# Side-chain swaps in a nanobody against profilin

The target was a metazoan profilin.

Target sequence: MSWDSYIDNLVAQTKDASGTAHADKACIIGIDGGAAWTSNGHACALQLQGSEGANIARCFKGKDFSAFMAGGIHVEGTKYQFLREEDGKLVLAKKKEHGSITLQASKTAVVIGHCPEGGQQGNLNKGVAVIAEYLESLGM

Starting nanobody, numbered sequentially: EVQLVESGGGLVQPGRSLTLSCAASGFISELVVVGWYRQAPGKQRELVAAITDDKITYADSVKGRFTISRDNAKNSIYLQMNSLRPEDTALYYCAAAKEVLSDHYWGQGTQVTVSS

Modelled complex:
Amino acid sequence: MSWDSYIDNLVAQTKDASGTAHADKACIIGIDGGAAWTSNGHACALQLQGSEGANIARCFKGKDFSAFMAGGIHVEGTKYQFLREEDGKLVLAKKKEHGSITLQASKTAVVIGHCPEGGQQGNLNKGVAVIAEYLESLGM
Amino acid sequence: EVQLVESGGGLVQPGRSLTLSCAASGFISELVVVGWYRQAPGKQRELVAAITDDKITYADSVKGRFTISRDNAKNSIYLQMNSLRPEDTALYYCAAAKEVLSDHYWGQGTQVTVSS
């Protein structure tokens, strides 16, 4: 089995009643250093660039989101505007015409999903949460 | 469709070691998650150790003392328990899942009692 099957499951969990998925890309990174667990070869892989993964992981590891508040969240070269943080483990962000990003940490990982413009971030949040909470239940 | 049978439990003195084994009826190479859980009297079942793909996780209370492993050729999952303490006394369950987000298959459990 590979971590890429988690992308498939995340996307499926964002489907609304009509069967429309509200996530188009996702990834999982390690909370220590931000290295990807999911591969970039999956059709729906969210592909973090340069130091994006490390910067995201650092904020979640330290539960200090001031860098997100001050400078946004860079994902695939796009800067998303920080919206809010909850409980030191959930972060929501948005960028006009690019959509929204939801990030949620488990003990050892950060699960990241992207919702395209016009989609429902609420459905994205559900799918991200299901995966992050599943990892938490496995001690991850 | 997957049956798990634990063995290796028993009564041991503090500081000693035990190895738990879990024999699977199906191929463990097809399992997404394999792990060991334990339940002490009056407490909730808790994770002890798990293997999820290429990553291994331990509960903080056993880290450094317990080692989980899987042997696909023998279709078995093991828990090596070193430096046992009275608080490790519990019924130990083998658990596995075939798919992400699916319910676990559970064994019947094997009792470990650490006492003078």
């Amino acid at each position: 089995m590979s971590w890429d099957s988690y992308i498939d499951n995340l996307v499926a969990q964002t489907k609304d009643a009509s069967g429309t998925a509200h996530a188009d890309k996702a990834c999982i990174i390690g909370i220590d250093g931000g290295a990807a667990w999911t591969s970039n070869g999956h059709a729906c892989a969210l592909q973090l660039q340069g130091s994006e993964g490390a910067n995201i992981a650092r904020c979640f590891k330290g539960k200090d989101f001031s860098a997100f508040m001050a400078g946004g969240i860079h994902v695939e070269g796009t800067k998303y505007q920080f919206l809010r943080e909850e409980d030191g483990k959930l972060v929501l962000a948005k960028k006009k015409e690019h959509g929204s990003i939801t990030l949620q940490a488990s003990k050892t990982a950060v699960v990241i999903g992207h919702c395209p413009e016009g989609g429902q971030q609420g459905n994205l949040n559900k799918g991200v949460a299901v995966i992050a909470e599943y990892l938490e239940s496995l001690g991850m | 469709e997957v049956q798990l049978v634990e063995s290796g439990g028993g009564l041991v003195q503090p500081g000693r070691s035990l190895t738990l084994s879990c024999a699977a009826s199906g191929f463990i190479s097809e399992l997404v998650v394999v792990g060991w859980y334990r339940q002490a009297p009056g407490k909730q079942r808790e994770l002890v150790a798990a293997i999820t793909d290429d990553k291994i996780t331990y509960a903080d209370s056993v880290k450094g003392r317990f080692t989980i492993s899987r042997d696909n050729a023998k279709n078995s999952i093991y828990l090596q328990m070193n430096s046992l303490r009275p608080e490790d006394t519990a019924l130990y369950y083998c658990a596995a899942a075939k798919e992400v987000l699916s319910d676990h298959y559970w064994g019947q459990g094997t009792q470990v009692t650490v006492s003078s």

All structures and binding outcomes were predicted from a modelled interface, not measured.

## Trial 1

Swapping threonine 52 to tryptophan in CDR2 made the nanobody far less likely to bind than the starting design, by the model. Thr52 had rested against the target's Trp3 and Met140, whereas the variant could not be placed reliably. The large indole may have lacked room.

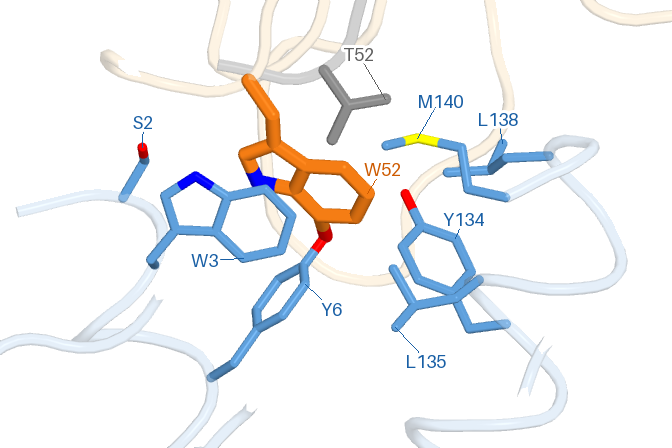
Threonine 52 (gray) to tryptophan (orange), with target Trp3, Tyr6, Leu138 and Met140 in blue. These views use one predicted model apiece and draw its polar contacts as dashes; the description keeps to bonds found in a majority of the models.

## Trial 2

Changing aspartate 53 to isoleucine in CDR2 gave a far superior design by the score, and it became the best so far. Ile53 kept the contacts with target Ser2 and Trp3 and added Met1. A hydrophobic side chain probably suited these largely nonpolar neighbours better than a carboxylate, which is costly to shield from water.

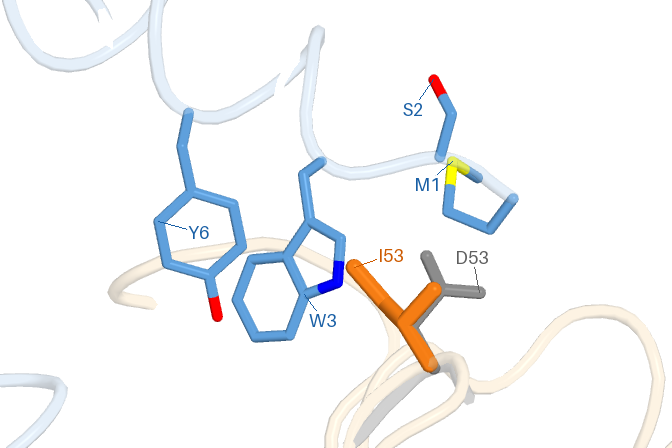
Aspartate 53 to isoleucine, beside target Met1, Ser2, Trp3 and Tyr6.

## Trial 3

Threonine 52 to tyrosine, with valine 100 to histidine in CDR3, was far inferior by the score to the best design so far. Tyr52 added target Leu135 and Leu138. His100 hydrogen-bonded to target Tyr6 but left Asn9 and Tyr134 for Met1 and Ser5. The binder's framework Asp60 lost its salt bridge to target Lys107, suggesting that the larger residues shifted the nanobody.

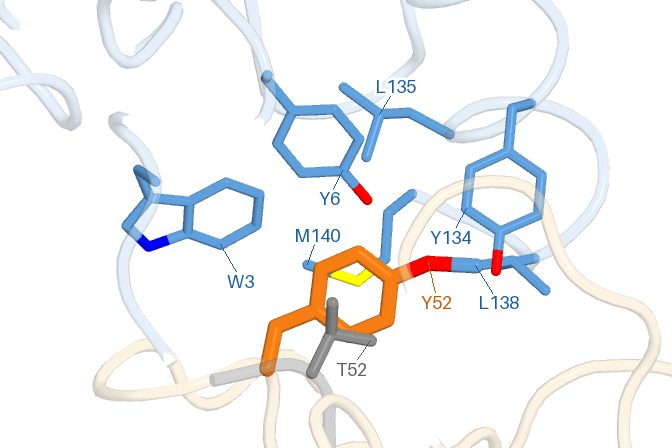
Threonine 52 to tyrosine, near target Trp3, Leu135, Leu138 and Met140.

## Trial 4

Threonine 52 to methionine and CDR3 leucine 101 to methionine together made binding far less likely, by the model. Met52 gained target Tyr6, Tyr134, Leu135 and Leu138, while Met101 lost target Gln13 and a backbone hydrogen bond to Tyr134. The binder's Asp60 salt bridge also disappeared. Wider contact at position 52 apparently did not offset these losses.

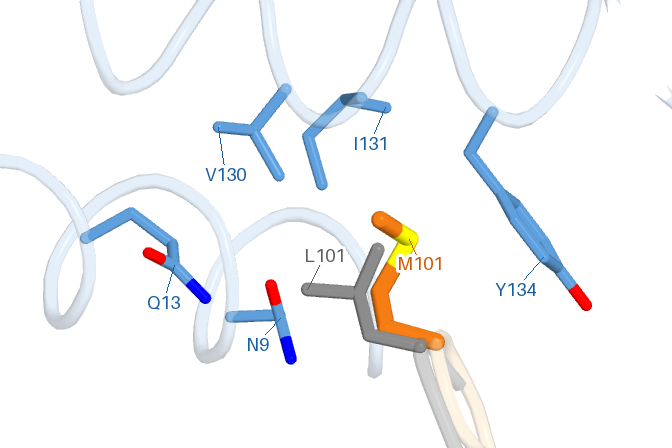
Leucine 101 to methionine, among target Asn9, Gln13, Val130, Ile131 and Tyr134.

## Trial 5

Pairing CDR2 aspartate 54 to leucine with valine 100 to tyrosine proved far inferior by the score. Asp54 had hydrogen-bonded to target Trp3, and Val100 had lain against target Tyr6, Asn9 and Tyr134. No dependable complex emerged, so the missing hydrogen-bond acceptor and the added bulk both remained possible causes.

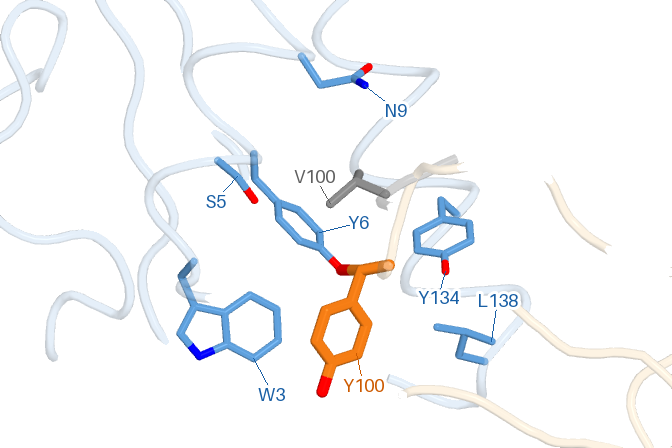
Valine 100 to tyrosine, with target Tyr6, Asn9 and Tyr134.

## Trial 6

With isoleucine 53 to leucine and valine 100 to tryptophan, the nanobody was much less likely to bind, by the model. Leu53 retained target Met1, Ser2 and Trp3. Trp100 kept target Tyr6 and hydrogen-bonded to Ser5, but lost Asn9 and Tyr134. That suggested a poorly fitting ring, although neither swap was tested alone.

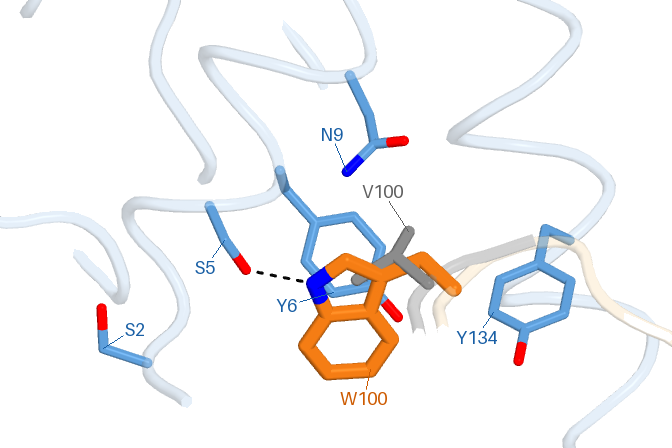
Valine 100 to tryptophan, near target Ser5, Tyr6, Asn9 and Tyr134.

## Trial 7

Threonine 57 to serine in CDR2, with valine 100 to isoleucine, was superior by the score, and both swaps were carried forward. Ser57 kept a hydrogen bond to the backbone of target Leu138 and contact with Gly139, and added Met140. Ile100 met the same target residues as valine, perhaps filling the space more fully. Binder Thr52 also gained target Leu138. The two swaps' contributions could not be separated.

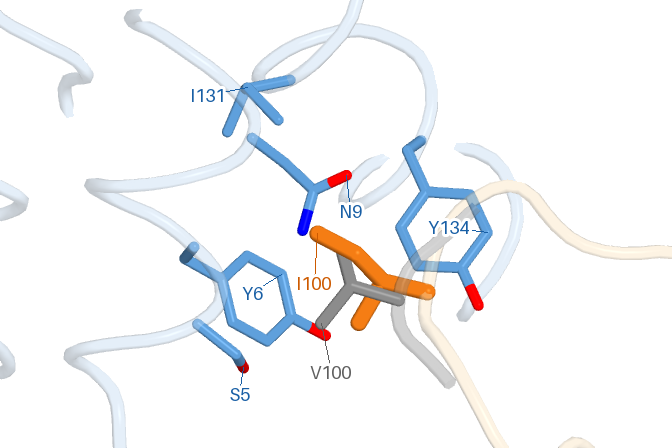
Valine 100 to isoleucine, beside target Tyr6, Asn9 and Tyr134.

## Trial 8

Two CDR3 swaps, lysine 98 to glutamate and isoleucine 100 to methionine, made binding more likely by the model, giving a new best design so far. Neither residue at position 98 touched the target consistently. Met100 kept target Tyr6, Asn9 and Tyr134 and reached Met1. Binder Leu101 gained a backbone hydrogen bond to target Tyr134 but left Asn9 and Gln13, and binder Thr52 left target Leu138. Methionine's flexible reach may have helped, though the charge reversal could also have contributed.

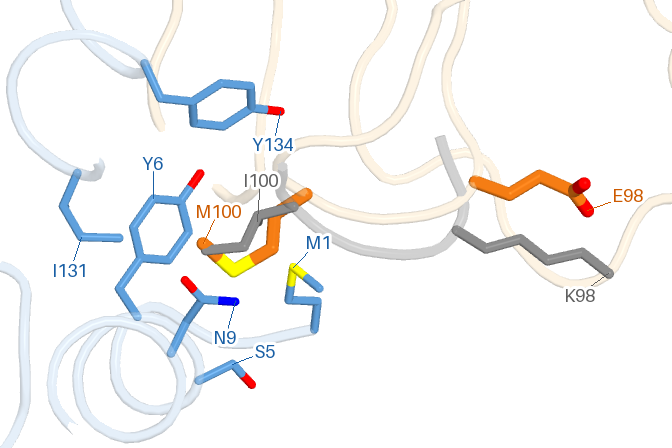
Isoleucine 100 to methionine and lysine 98 to glutamate, with target Met1, Tyr6, Asn9 and Tyr134.

## Trial 9

Threonine 52 to alanine plus isoleucine 53 to phenylalanine was far inferior by the score to the best design so far. Ala52 still touched target Trp3 and Met140, and Phe53 still touched target Met1, Ser2, Trp3 and Tyr6. Binder Met100 lost target Met1, but the contacts otherwise did little to explain so large a decline.

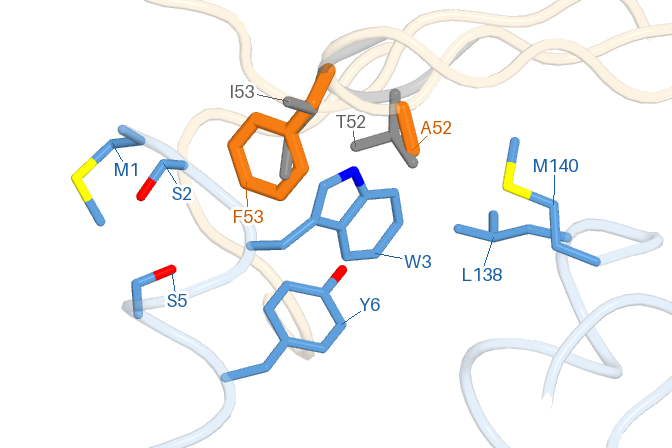
Isoleucine 53 to phenylalanine and threonine 52 to alanine, near target Met1, Trp3, Tyr6 and Met140.

## Trial 10

A single swap, methionine 100 to histidine, left the design far less likely to bind, by the model. Met100 had spanned target Met1, Tyr6, Asn9 and Tyr134, while the variant's placement was uncertain. A rigid, polar ring seemed a poor substitute for a flexible, nonpolar chain here.

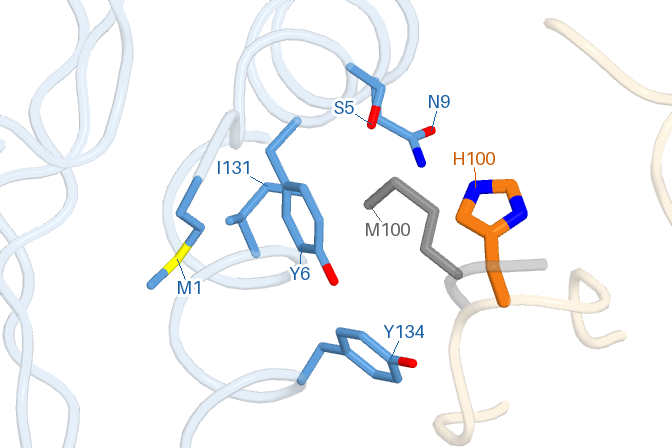
Methionine 100 to histidine, among target Met1, Tyr6, Asn9 and Tyr134.

## Trial 11

Aspartate 54 to valine and lysine 55 to leucine, both in CDR2, produced a much inferior design by the score. Asp54 had hydrogen-bonded to target Trp3, and Lys55 had lain along target Trp3, Trp37 and Met140. No reliable arrangement was found for the variant. Losing either the acceptor or lysine's long chain might have been responsible.

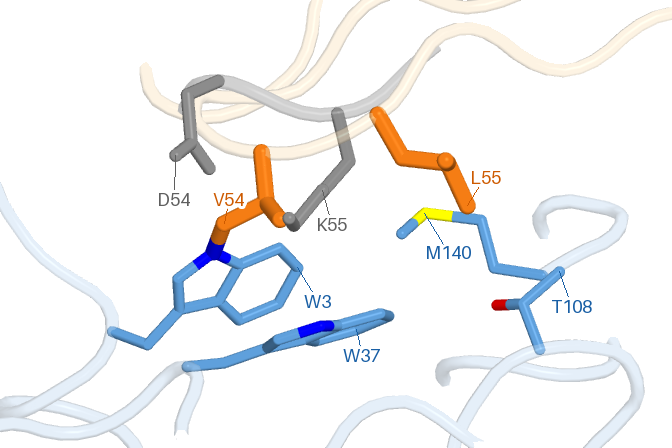
Lysine 55 to leucine and aspartate 54 to valine, with target Trp3, Trp37 and Met140.

## Trial 12

Glutamate 30 to glutamine in CDR1, with isoleucine 53 to arginine, made binding far less likely, by the model. Gln30 lost glutamate's hydrogen bond to the backbone of target Met1. Arg53 kept target Trp3 and hydrogen-bonded to Ser5, but gave up Met1, Ser2 and Tyr6. Binder Val32 and Met100 also lost Met1, so the pair probably loosened the fit around the target's N-terminus.

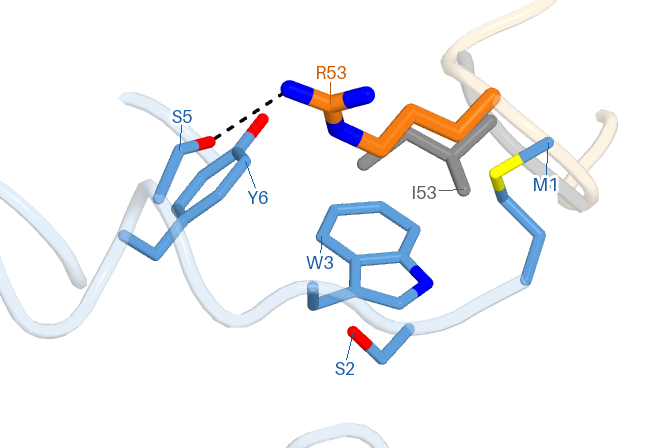
Isoleucine 53 to arginine, beside target Met1, Trp3, Ser5 and Tyr6.

## Trial 13

Aspartate 54 to asparagine was about equivalent by the score and was not carried forward. The amide preserved the hydrogen bond to target Trp3, suggesting that this position depended more on a polar partner than on negative charge.

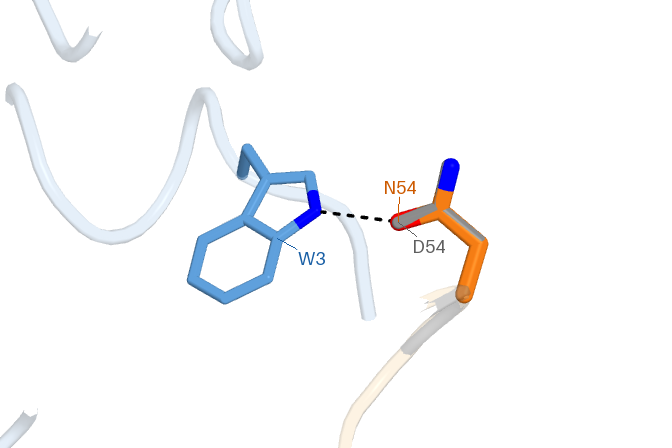
Aspartate 54 to asparagine, beside target Trp3.

## Trial 14

Combining isoleucine 53 to phenylalanine with methionine 100 to isoleucine was inferior by the score. Phe53 kept the same target neighbours, while Ile100 no longer reached target Met1. Binder Thr52 gained target Leu138 and a hydrogen bond to Tyr6, and binder Leu101 regained target Asn9. The ring's bulk or the shorter reach at position 100 may have outweighed those gains.

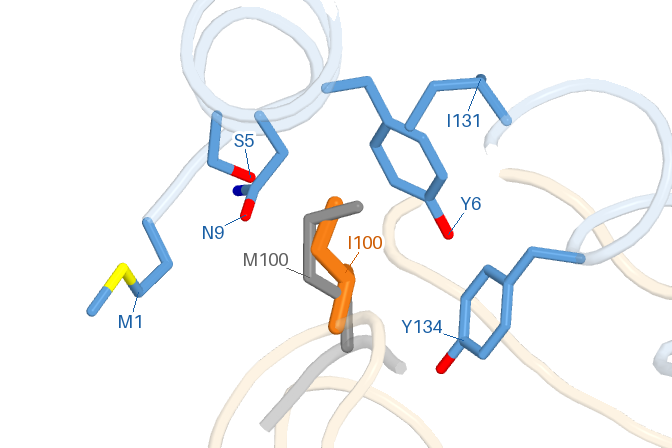
Methionine 100 to isoleucine, near target Met1, Tyr6, Asn9 and Tyr134.

## Trial 15

After the swaps of isoleucine 53 to asparagine and leucine 101 to glutamine, the nanobody was much less likely to bind, by the model. Asn53 lost target Ser2 and Tyr6. Gln101 only grazed target Tyr134, losing Val130 and the backbone hydrogen bond. Binder Glu99 picked up target Ser5 and Tyr6, but the two amides seemed poor replacements for hydrophobic packing.

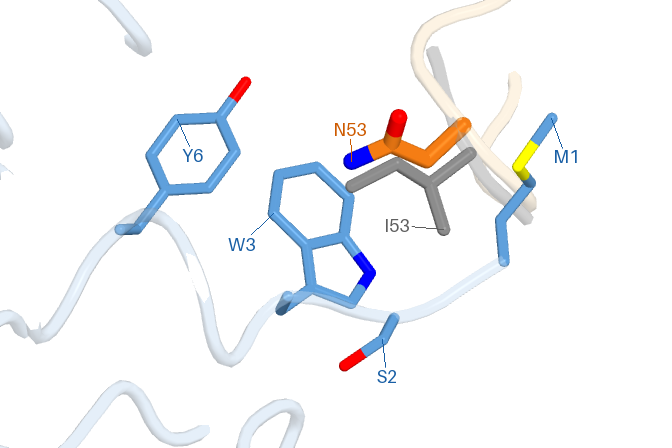
Isoleucine 53 to asparagine, with target Met1, Ser2, Trp3 and Tyr6.

## Trial 16

Serine 57 to arginine with leucine 101 to asparagine was far inferior by the score. Ser57 had sat against target Leu138, Gly139 and Met140, and Leu101 against target Val130 and Tyr134. The variant's position was too uncertain to assign contacts. Crowding at the target's C-terminus and lost nonpolar contact with its helix were both plausible.

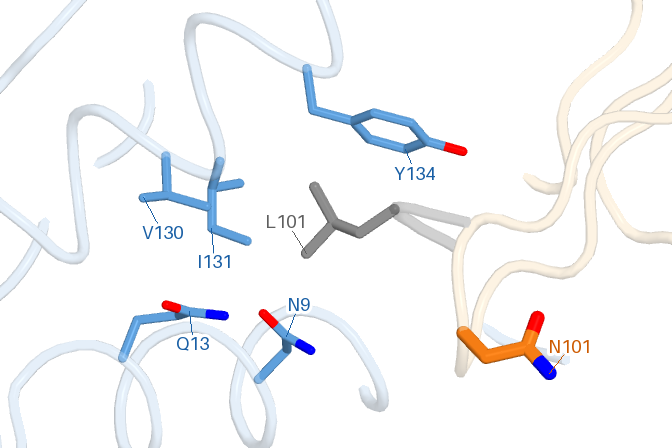
Leucine 101 to asparagine, overlaid on the earlier design's pose, with target Val130, Ile131 and Tyr134.

## The final design and what the predictions favored

The best design overall came from trial 8 and was far superior to the start by the score. It carried aspartate 53 to isoleucine, threonine 57 to serine, lysine 98 to glutamate and valine 100 to methionine, and its interface was predicted with confidence.

Final sequence: EVQLVESGGGLVQPGRSLTLSCAASGFISELVVVGWYRQAPGKQRELVAAITIDKISYADSVKGRFTISRDNAKNSIYLQMNSLRPEDTALYYCAAAEEMLSDHYWGQGTQVTVSS

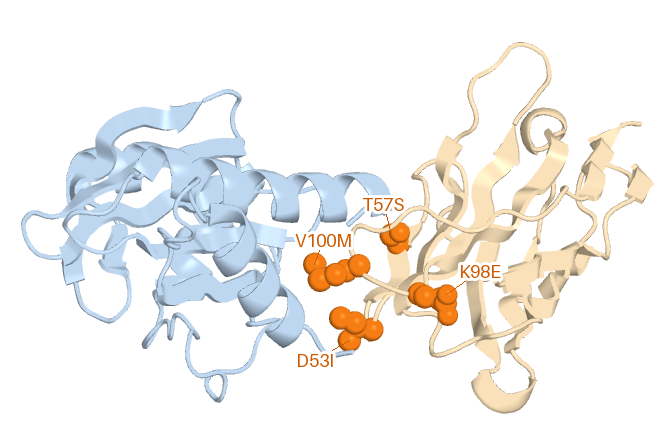
The final complex, with profilin pale blue, the nanobody pale orange and side chains differing from the start as orange spheres.

The predictions favored nonpolar, non-aromatic side chains at three binder positions: Ile53 against the target's N-terminus, Met100 between target Tyr6 and Tyr134, and Leu101 on target Val130 and Tyr134. Only Ile53 was shown to improve the design on its own.

Around these, they favored small hydroxyl-bearing residues at binder positions 52 and 57, and aspartate or asparagine at 54 to hydrogen-bond with target Trp3. The best design also kept Lys55 along the target's tryptophans, Glu30 at the backbone of target Met1, and Asp60 paired with target Lys107.

The predictions disfavored bulk at binder position 52, rings at 53 or 100, polar or charged residues at 53 or 101, hydrophobic replacements at 54 and 55, and arginine at 57, although most of this evidence came from paired swaps. Additional contacts did not by themselves make predicted binding more likely, particularly when existing ones were displaced.